# Side-chain changes in a minibinder against a hemerythrin family protein

A phenylalanine stands out on the helical face of the target, a hemerythrin family protein from Eubacteriales, and a 65-residue minibinder is modelled around it. All structures and binding effects described here are computed predictions rather than measurements.

Target sequence: MIIKWRDEFSCYDKTIDEQHKKLIDLINEINDLTQYDDHIDRYDNIVEVFNELIEYSKYHFSHEEALFEEHGYDTFNTKVQIGQHKSFVDQVSAIDLNDLDENQSETLESILDFLSTWLEQHILGIDKKFGDFLREKHEKQL

Starting binder: NPMVEYMVVQAVLLYLNGIITERQARAILDRIEAGDISGEDKETLRKARELVSIYGDAFRRYANR

This is the structural model for those sequences.
Amino acid sequence: MIIKWRDEFSCYDKTIDEQHKKLIDLINEINDLTQYDDHIDRYDNIVEVFNELIEYSKYHFSHEEALFEEHGYDTFNTKVQIGQHKSFVDQVSAIDLNDLDENQSETLESILDFLSTWLEQHILGIDKKFGDFLREKHEKQL
Amino acid sequence: NPMVEYMVVQAVLLYLNGIITERQARAILDRIEAGDISGEDKETLRKARELVSIYGDAFRRYANR
């Protein structure tokens, strides 16, 4: 397990937090599949979970972007966050796991480092800023 | 000014995507702010600096765990 959920990851929205936990689970699943030293080829499983991660990221980002519009989130922050979402999807979609072999073990480790680092920084940084906005808006309605 | 907003958004995205450092991003924002900019552009720059700071703090927390 390379990412453990911590309470500071909360964006104060149940749906967003559940989606972040799912992304964490998918990254941890890829990591677990790469750590076993057994005779069973797990390559197809790694590719399958990696593709699920890409598709779930798109789903998650679409949900957040719809919330930005629904709640009238700051236009500047919205533009930056949408740009960051697109860049992540472009980067991970360009990764070709079909070229993995014995010389690619360090590449898979680097991919996992990228995914885990990106997700934690994104959650604790710009997603948390949106979460703070949502919390403040909710408090004004009380 | 749409051109100022565009430059500011691009500078922040370069930083968030790991293409430039926090120091380089701040230097770009400083150069933009040193030009002839409106009050609205100053607010855009304030928002940009806030995002750069928040992301930098998140990275330091990650590196310390």

Binder helices 1 and 3 surround the target's Phe76 and Val80 with mostly nonpolar side chains. Salt bridges border this patch, and helix 3 continues across the target's Gln121 and Leu124. Each variant changes the binder and is compared with the incumbent, the best design so far.

## Leu13→His + Lys47→Asp

What would you expect from Leu13→His + Lys47→Asp? Expect much weaker predicted binding. Binder Leu13 lies against the target's Val80, Gly83 and Gln84, while binder Lys47 pairs with the target's Asp74. The variant cannot be placed reliably, perhaps because it both buries a polar ring and brings like charges together.

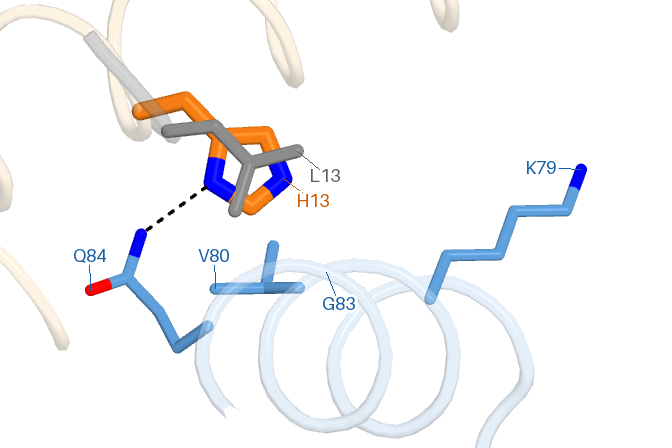
Leu13→His, with the old side chain gray, the new one orange, and target Val80, Gly83 and Gln84 blue. In every panel, a dashed line is a polar contact in that particular model; the discussion ignores those that don't recur across predictions.

## Ile54→Met

Is the binder predicted to attach better after Ile54→Met? No, it is expected to attach about as before. Methionine keeps isoleucine's contact with target Gly125 but leaves target Lys129, and binder Tyr55 moves its hydrogen bond from target Gln121 to Gln84. The incumbent keeps Ile54.

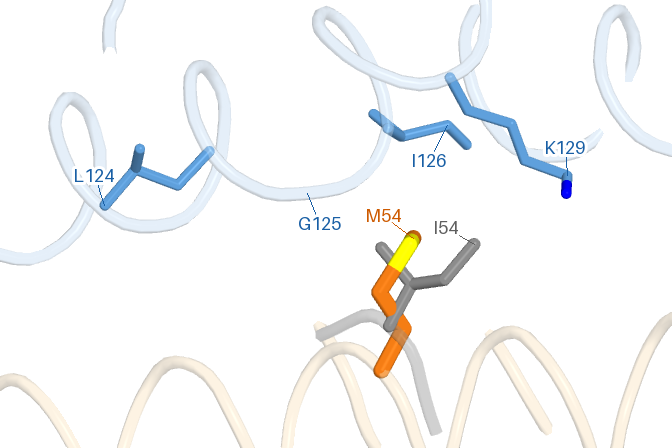
Ile54→Met beside target Gly125 and Lys129.

## Val9→Arg + Leu13→Phe

Is the Val9→Arg + Leu13→Phe variant expected to bind less well than the incumbent? Yes, far weaker binding is predicted. Both original residues touch target Val80, and no dependable binding mode emerges without them. A buried charge or an oversized ring could be responsible.

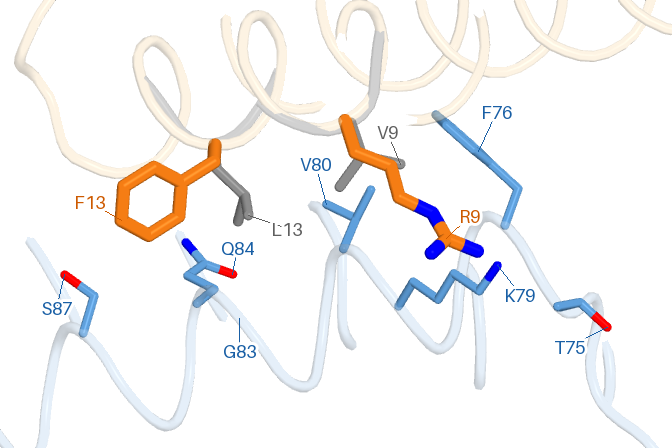
Val9→Arg + Leu13→Phe laid onto the earlier pose, near target Phe76, Val80 and Gln84.

## Ile54→Gln

What would you expect if Ile54→Gln were applied? Expect roughly unchanged binding. Glutamine trades packing against target Gly125 and Lys129 for a hydrogen bond to that lysine. The position seems to tolerate a neutral polar group, but the change is not kept.

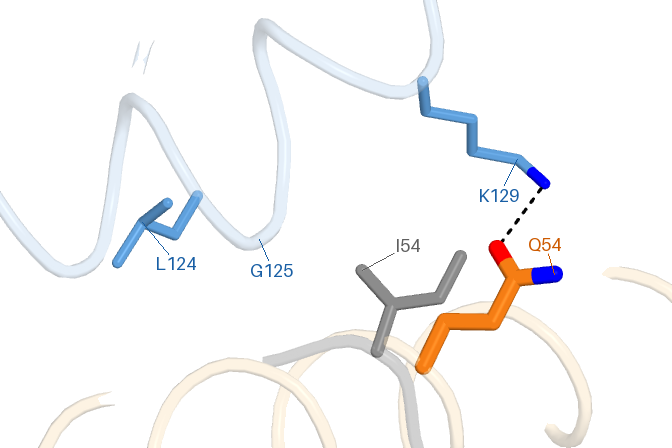
Ile54→Gln beside target Leu124, Gly125 and Lys129.

## Leu51→Gly + Ile54→Phe

Does Leu51→Gly + Ile54→Phe improve modelled attachment? No, predicted attachment is far poorer. Binder Leu51 spans target Phe76, Val80, Ile126 and Lys129, whereas glycine holds no consistent contact. The binder settles differently, with its Phe54 only grazing target Gln84. Losing the central leucine is a plausible cause, though it is not isolated.

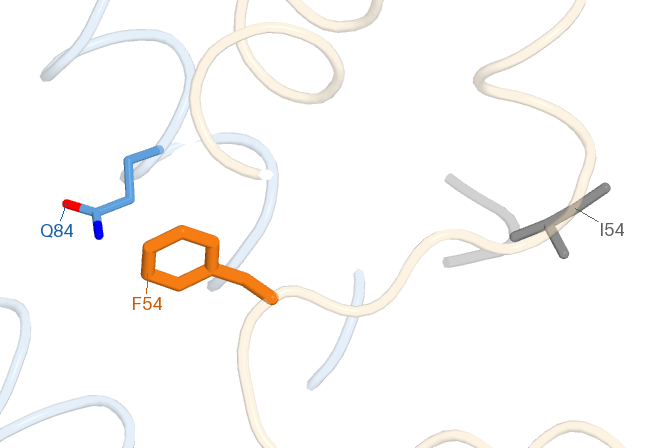
Ile54→Phe near target Gln84, with the old binder laid onto the new pose.

## Tyr55→His

Would weaker binding be expected from Tyr55→His? No, far better binding is predicted, and this variant becomes the incumbent. Tyrosine rests against target Gln121 and hydrogen-bonds to it, while histidine scarcely reaches it. Binder Leu16 gains target Ile126, and binder Leu51 exchanges that residue for target Asn77. The smaller ring may let the helices seat more comfortably, but the contacts alone do not explain so large a gain.

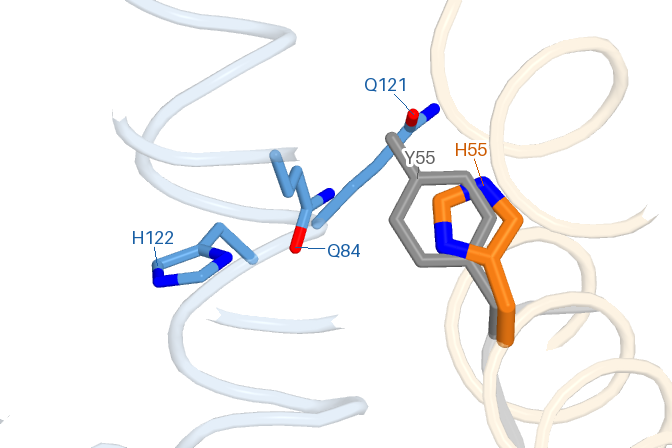
Tyr55→His near target Gln84, Gln121 and His122.

## Glu5→Tyr + Lys47→Trp

What would you expect from adding Glu5→Tyr + Lys47→Trp? Expect computed binding to be much weaker. The original residues form salt bridges with target Lys79 and Asp74, respectively. Aromatic rings cannot supply those charge pairs, which may be why the variant finds no convincing placement.

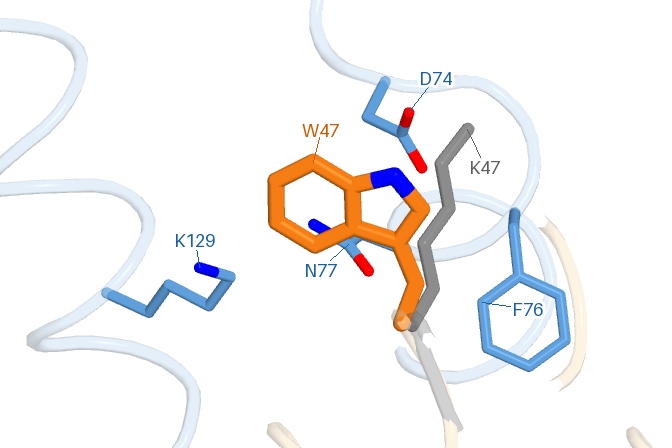
Lys47→Trp laid onto the earlier pose, near target Asp74 and Phe76.

## Phe59→Met

Is modelled attachment better after Phe59→Met? No, the binder is predicted to attach less well. Methionine still meets target Gln121, as the ring does, but binder Glu5, Leu51 and Ile54 lose packing against target Lys79, Asn77 and Lys129, respectively. These distant losses suggest a small shift across the interface.

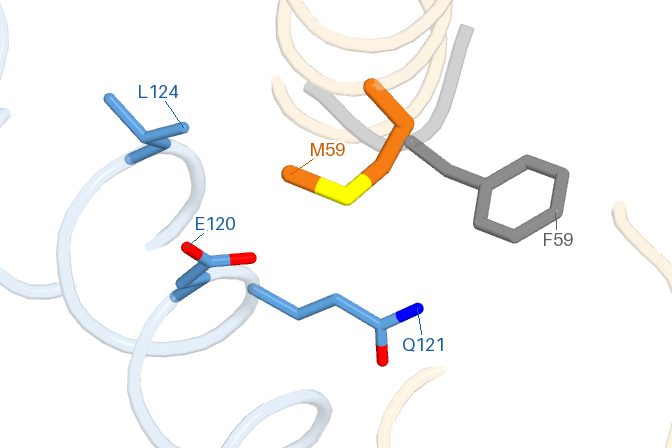
Phe59→Met beside target Glu120, Gln121 and Leu124.

## Val8→Ser + Leu16→Phe

Would the Val8→Ser + Leu16→Phe variant be expected to bind less well than the incumbent? Yes, much weaker binding is predicted. Binder Val8 covers target Phe76, and binder Leu16 fits against target Gln84 and Ile126. The variant's position is uncertain. Serine offers less nonpolar surface, and phenylalanine may crowd its neighbors.

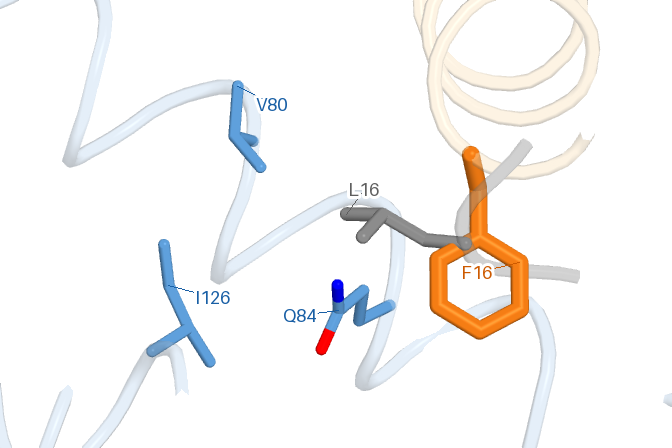
Leu16→Phe near target Val80, Gln84 and Ile126.

## Leu16→Ile + Lys47→Arg

What would you expect of Leu16→Ile + Lys47→Arg? Expect a large drop in predicted binding. Isoleucine still touches target Gln84 and Ile126, and arginine preserves both the salt bridge to target Asp74 and the contact with target Phe76. The contacts leave this loss unexplained.

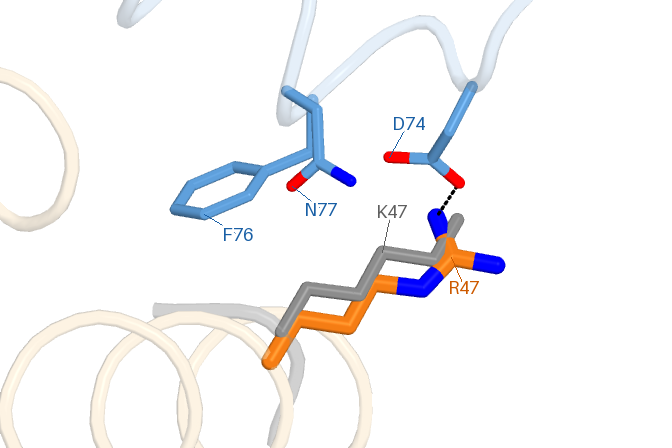
Lys47→Arg beside target Asp74, Phe76 and Asn77.

## Val8→Leu

Is the binder predicted to hold on better with Val8→Leu? No, its modelled hold is about the same. Either aliphatic side chain lies against target Phe76, and the extra carbon reaches no new partner. The incumbent stays as it is.

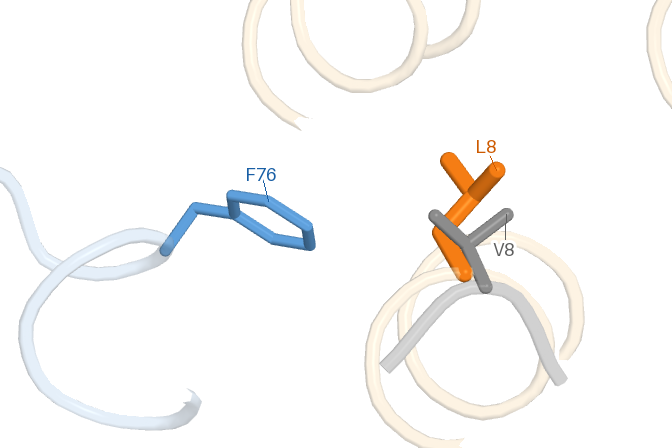
Val8→Leu beside target Phe76.

## Val12→Glu + Ala48→Gly

Is weaker binding expected with Val12→Glu + Ala48→Gly? Yes, the predicted loss is large. Binder Val12 touches target Val80 and binder Ala48 touches target Phe76, but the variant has no trustworthy docked arrangement. Glutamate probably brings charge into a nonpolar patch, while glycine removes a methyl group and can loosen a helix.

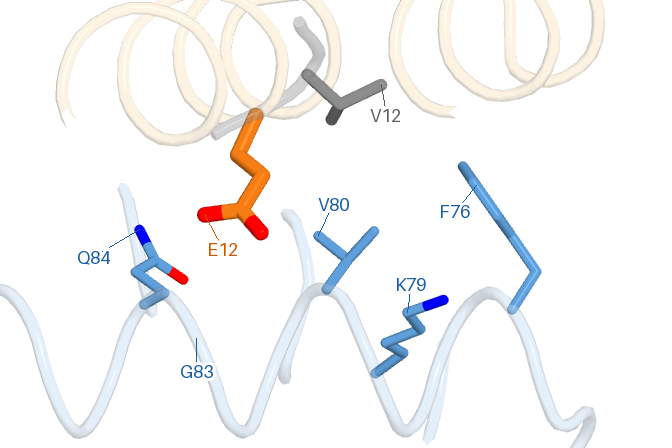
Val12→Glu near target Phe76, Lys79 and Val80.

## Ile54→Glu

What would you expect if Ile54→Glu were applied? Expect far weaker predicted binding. Glutamate forms a salt bridge with target Lys129 in place of packing against that lysine and target Gly125. Neutral glutamine is tolerated here, albeit in the Tyr55 binder, so the charge may be the problem. It could be costly to strip of water, or repel binder Glu50, which already pairs with the same lysine.

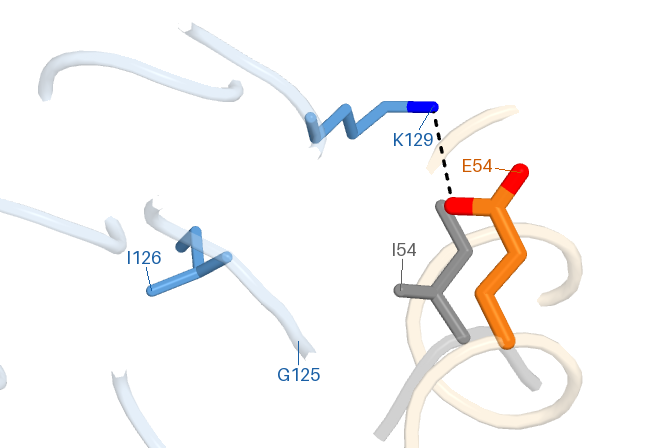
Ile54→Glu beside target Gly125, Ile126 and Lys129.

## Asn17→Gln

Is Asn17→Gln expected to make the binder attach better? No, predicted attachment is about as before. The longer amide retains the hydrogen bond to target Ser87 and adds some packing there. Either amide seems to serve, and Asn17 stays.

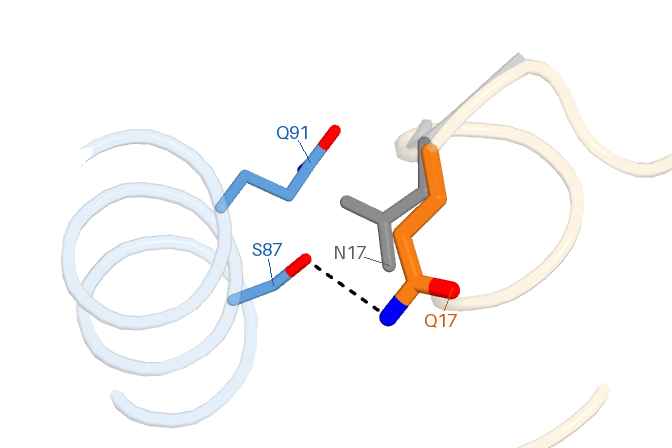
Asn17→Gln near target Ser87 and Gln91.

## Val8→Leu + Phe59→Met

Is the Val8→Leu + Phe59→Met variant expected to bind less well than the incumbent? No, better binding is predicted, and both changes join His55 in the new incumbent. Leucine keeps the contact with target Phe76, methionine keeps target Gln121, and binder Tyr62 now reaches that glutamine too. Separately, the first change is neutral and the second unfavorable, so the gain belongs to the pair. The contacts do not reveal how these distant positions cooperate.

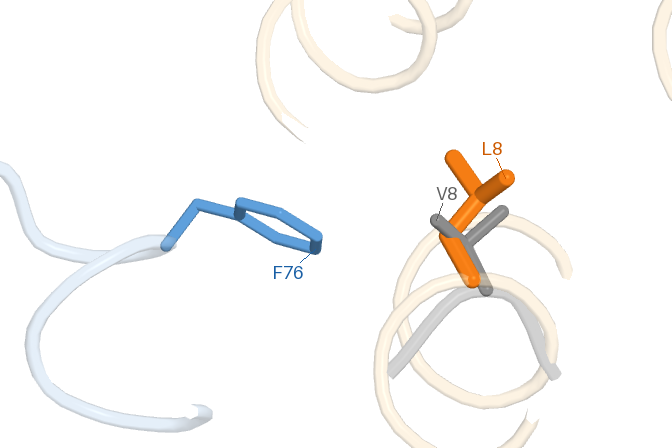
Val8→Leu, one change of the pair, against target Phe76.

## Leu8→Ile + Ile54→Val

What would you expect from Leu8→Ile + Ile54→Val? Expect much weaker predicted binding. Binder Ile8 still meets target Phe76, but the shorter Val54 loses steady contact with target Gly125 and Lys129. Binder Val9 also loses target Val80, and binder Leu51 loses target Phe76 and Asn77. New contacts with target Ile126 and Glu120 apparently fail to compensate.

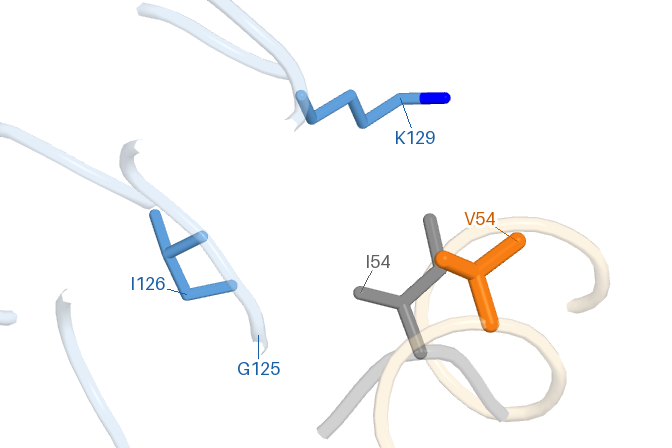
Ile54→Val near target Gly125, Ile126 and Lys129.

## Leu51→His + Met59→Ala

Is the modelled binder better attached after Leu51→His + Met59→Ala? No, it is predicted to attach far less well. Binder Leu51 sits among target Phe76, Asn77, Val80 and Lys129, and binder Met59 covers target Gln121. No reliable complex emerges, possibly because histidine adds polarity at the center while alanine leaves a gap.

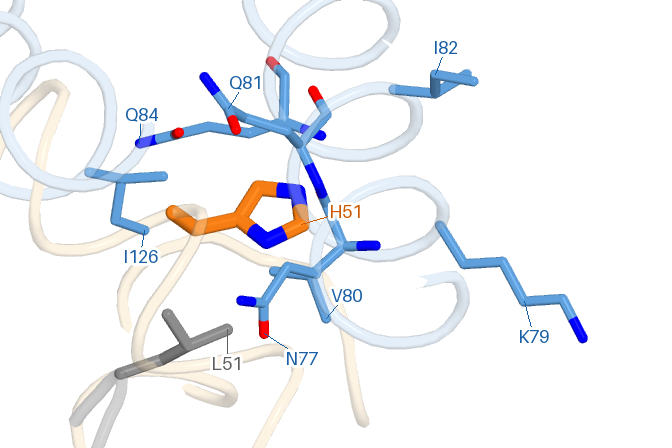
Leu51→His laid onto the earlier pose, near target Asn77, Val80 and Ile126.

## The final design

The best design carries Val8→Leu + Tyr55→His + Phe59→Met and is predicted to bind far better than the start, with a confidently modelled interface.

Final binder: NPMVEYMLVQAVLLYLNGIITERQARAILDRIEAGDISGEDKETLRKARELVSIHGDAMRRYANR

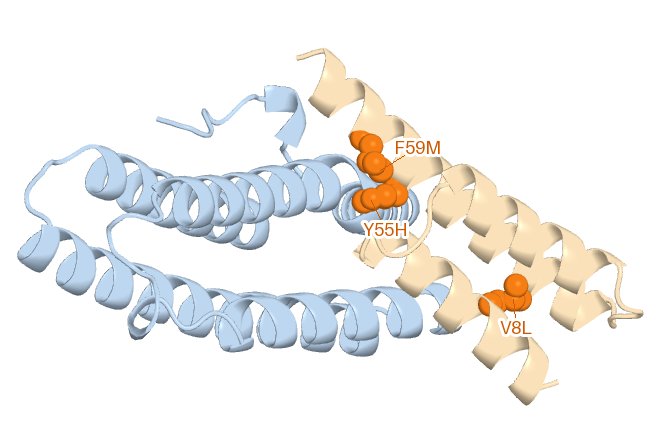
The final complex, with the target pale blue, the binder pale orange and the changed side chains as orange spheres.

## What this target wants

The predictions favor a largely aliphatic surface around target Phe76 and Val80, built from binder Leu8, Val9, Val12, Leu13, Ala48 and Leu51, with Leu16 alongside. At the rim, binder Glu5, Lys47 and Glu50 pair with target Lys79, Asp74 and Lys129, respectively, and an amide at binder position 17 reaches target Ser87.

Along binder helix 3, they favor histidine over tyrosine at 55 and an uncharged residue at 54, where isoleucine, methionine and glutamine fare alike. Binder Met59 and Tyr62 cover target Gln121, although the methionine is favored only together with Leu8.

The predictions argue against glutamate at binder position 54. Less certainly, because the changes come in pairs, they also disfavor charge, large rings or cavities in the nonpolar patch, and removal of the rim's salt bridges. Even swaps between similar side chains can carry a large predicted cost.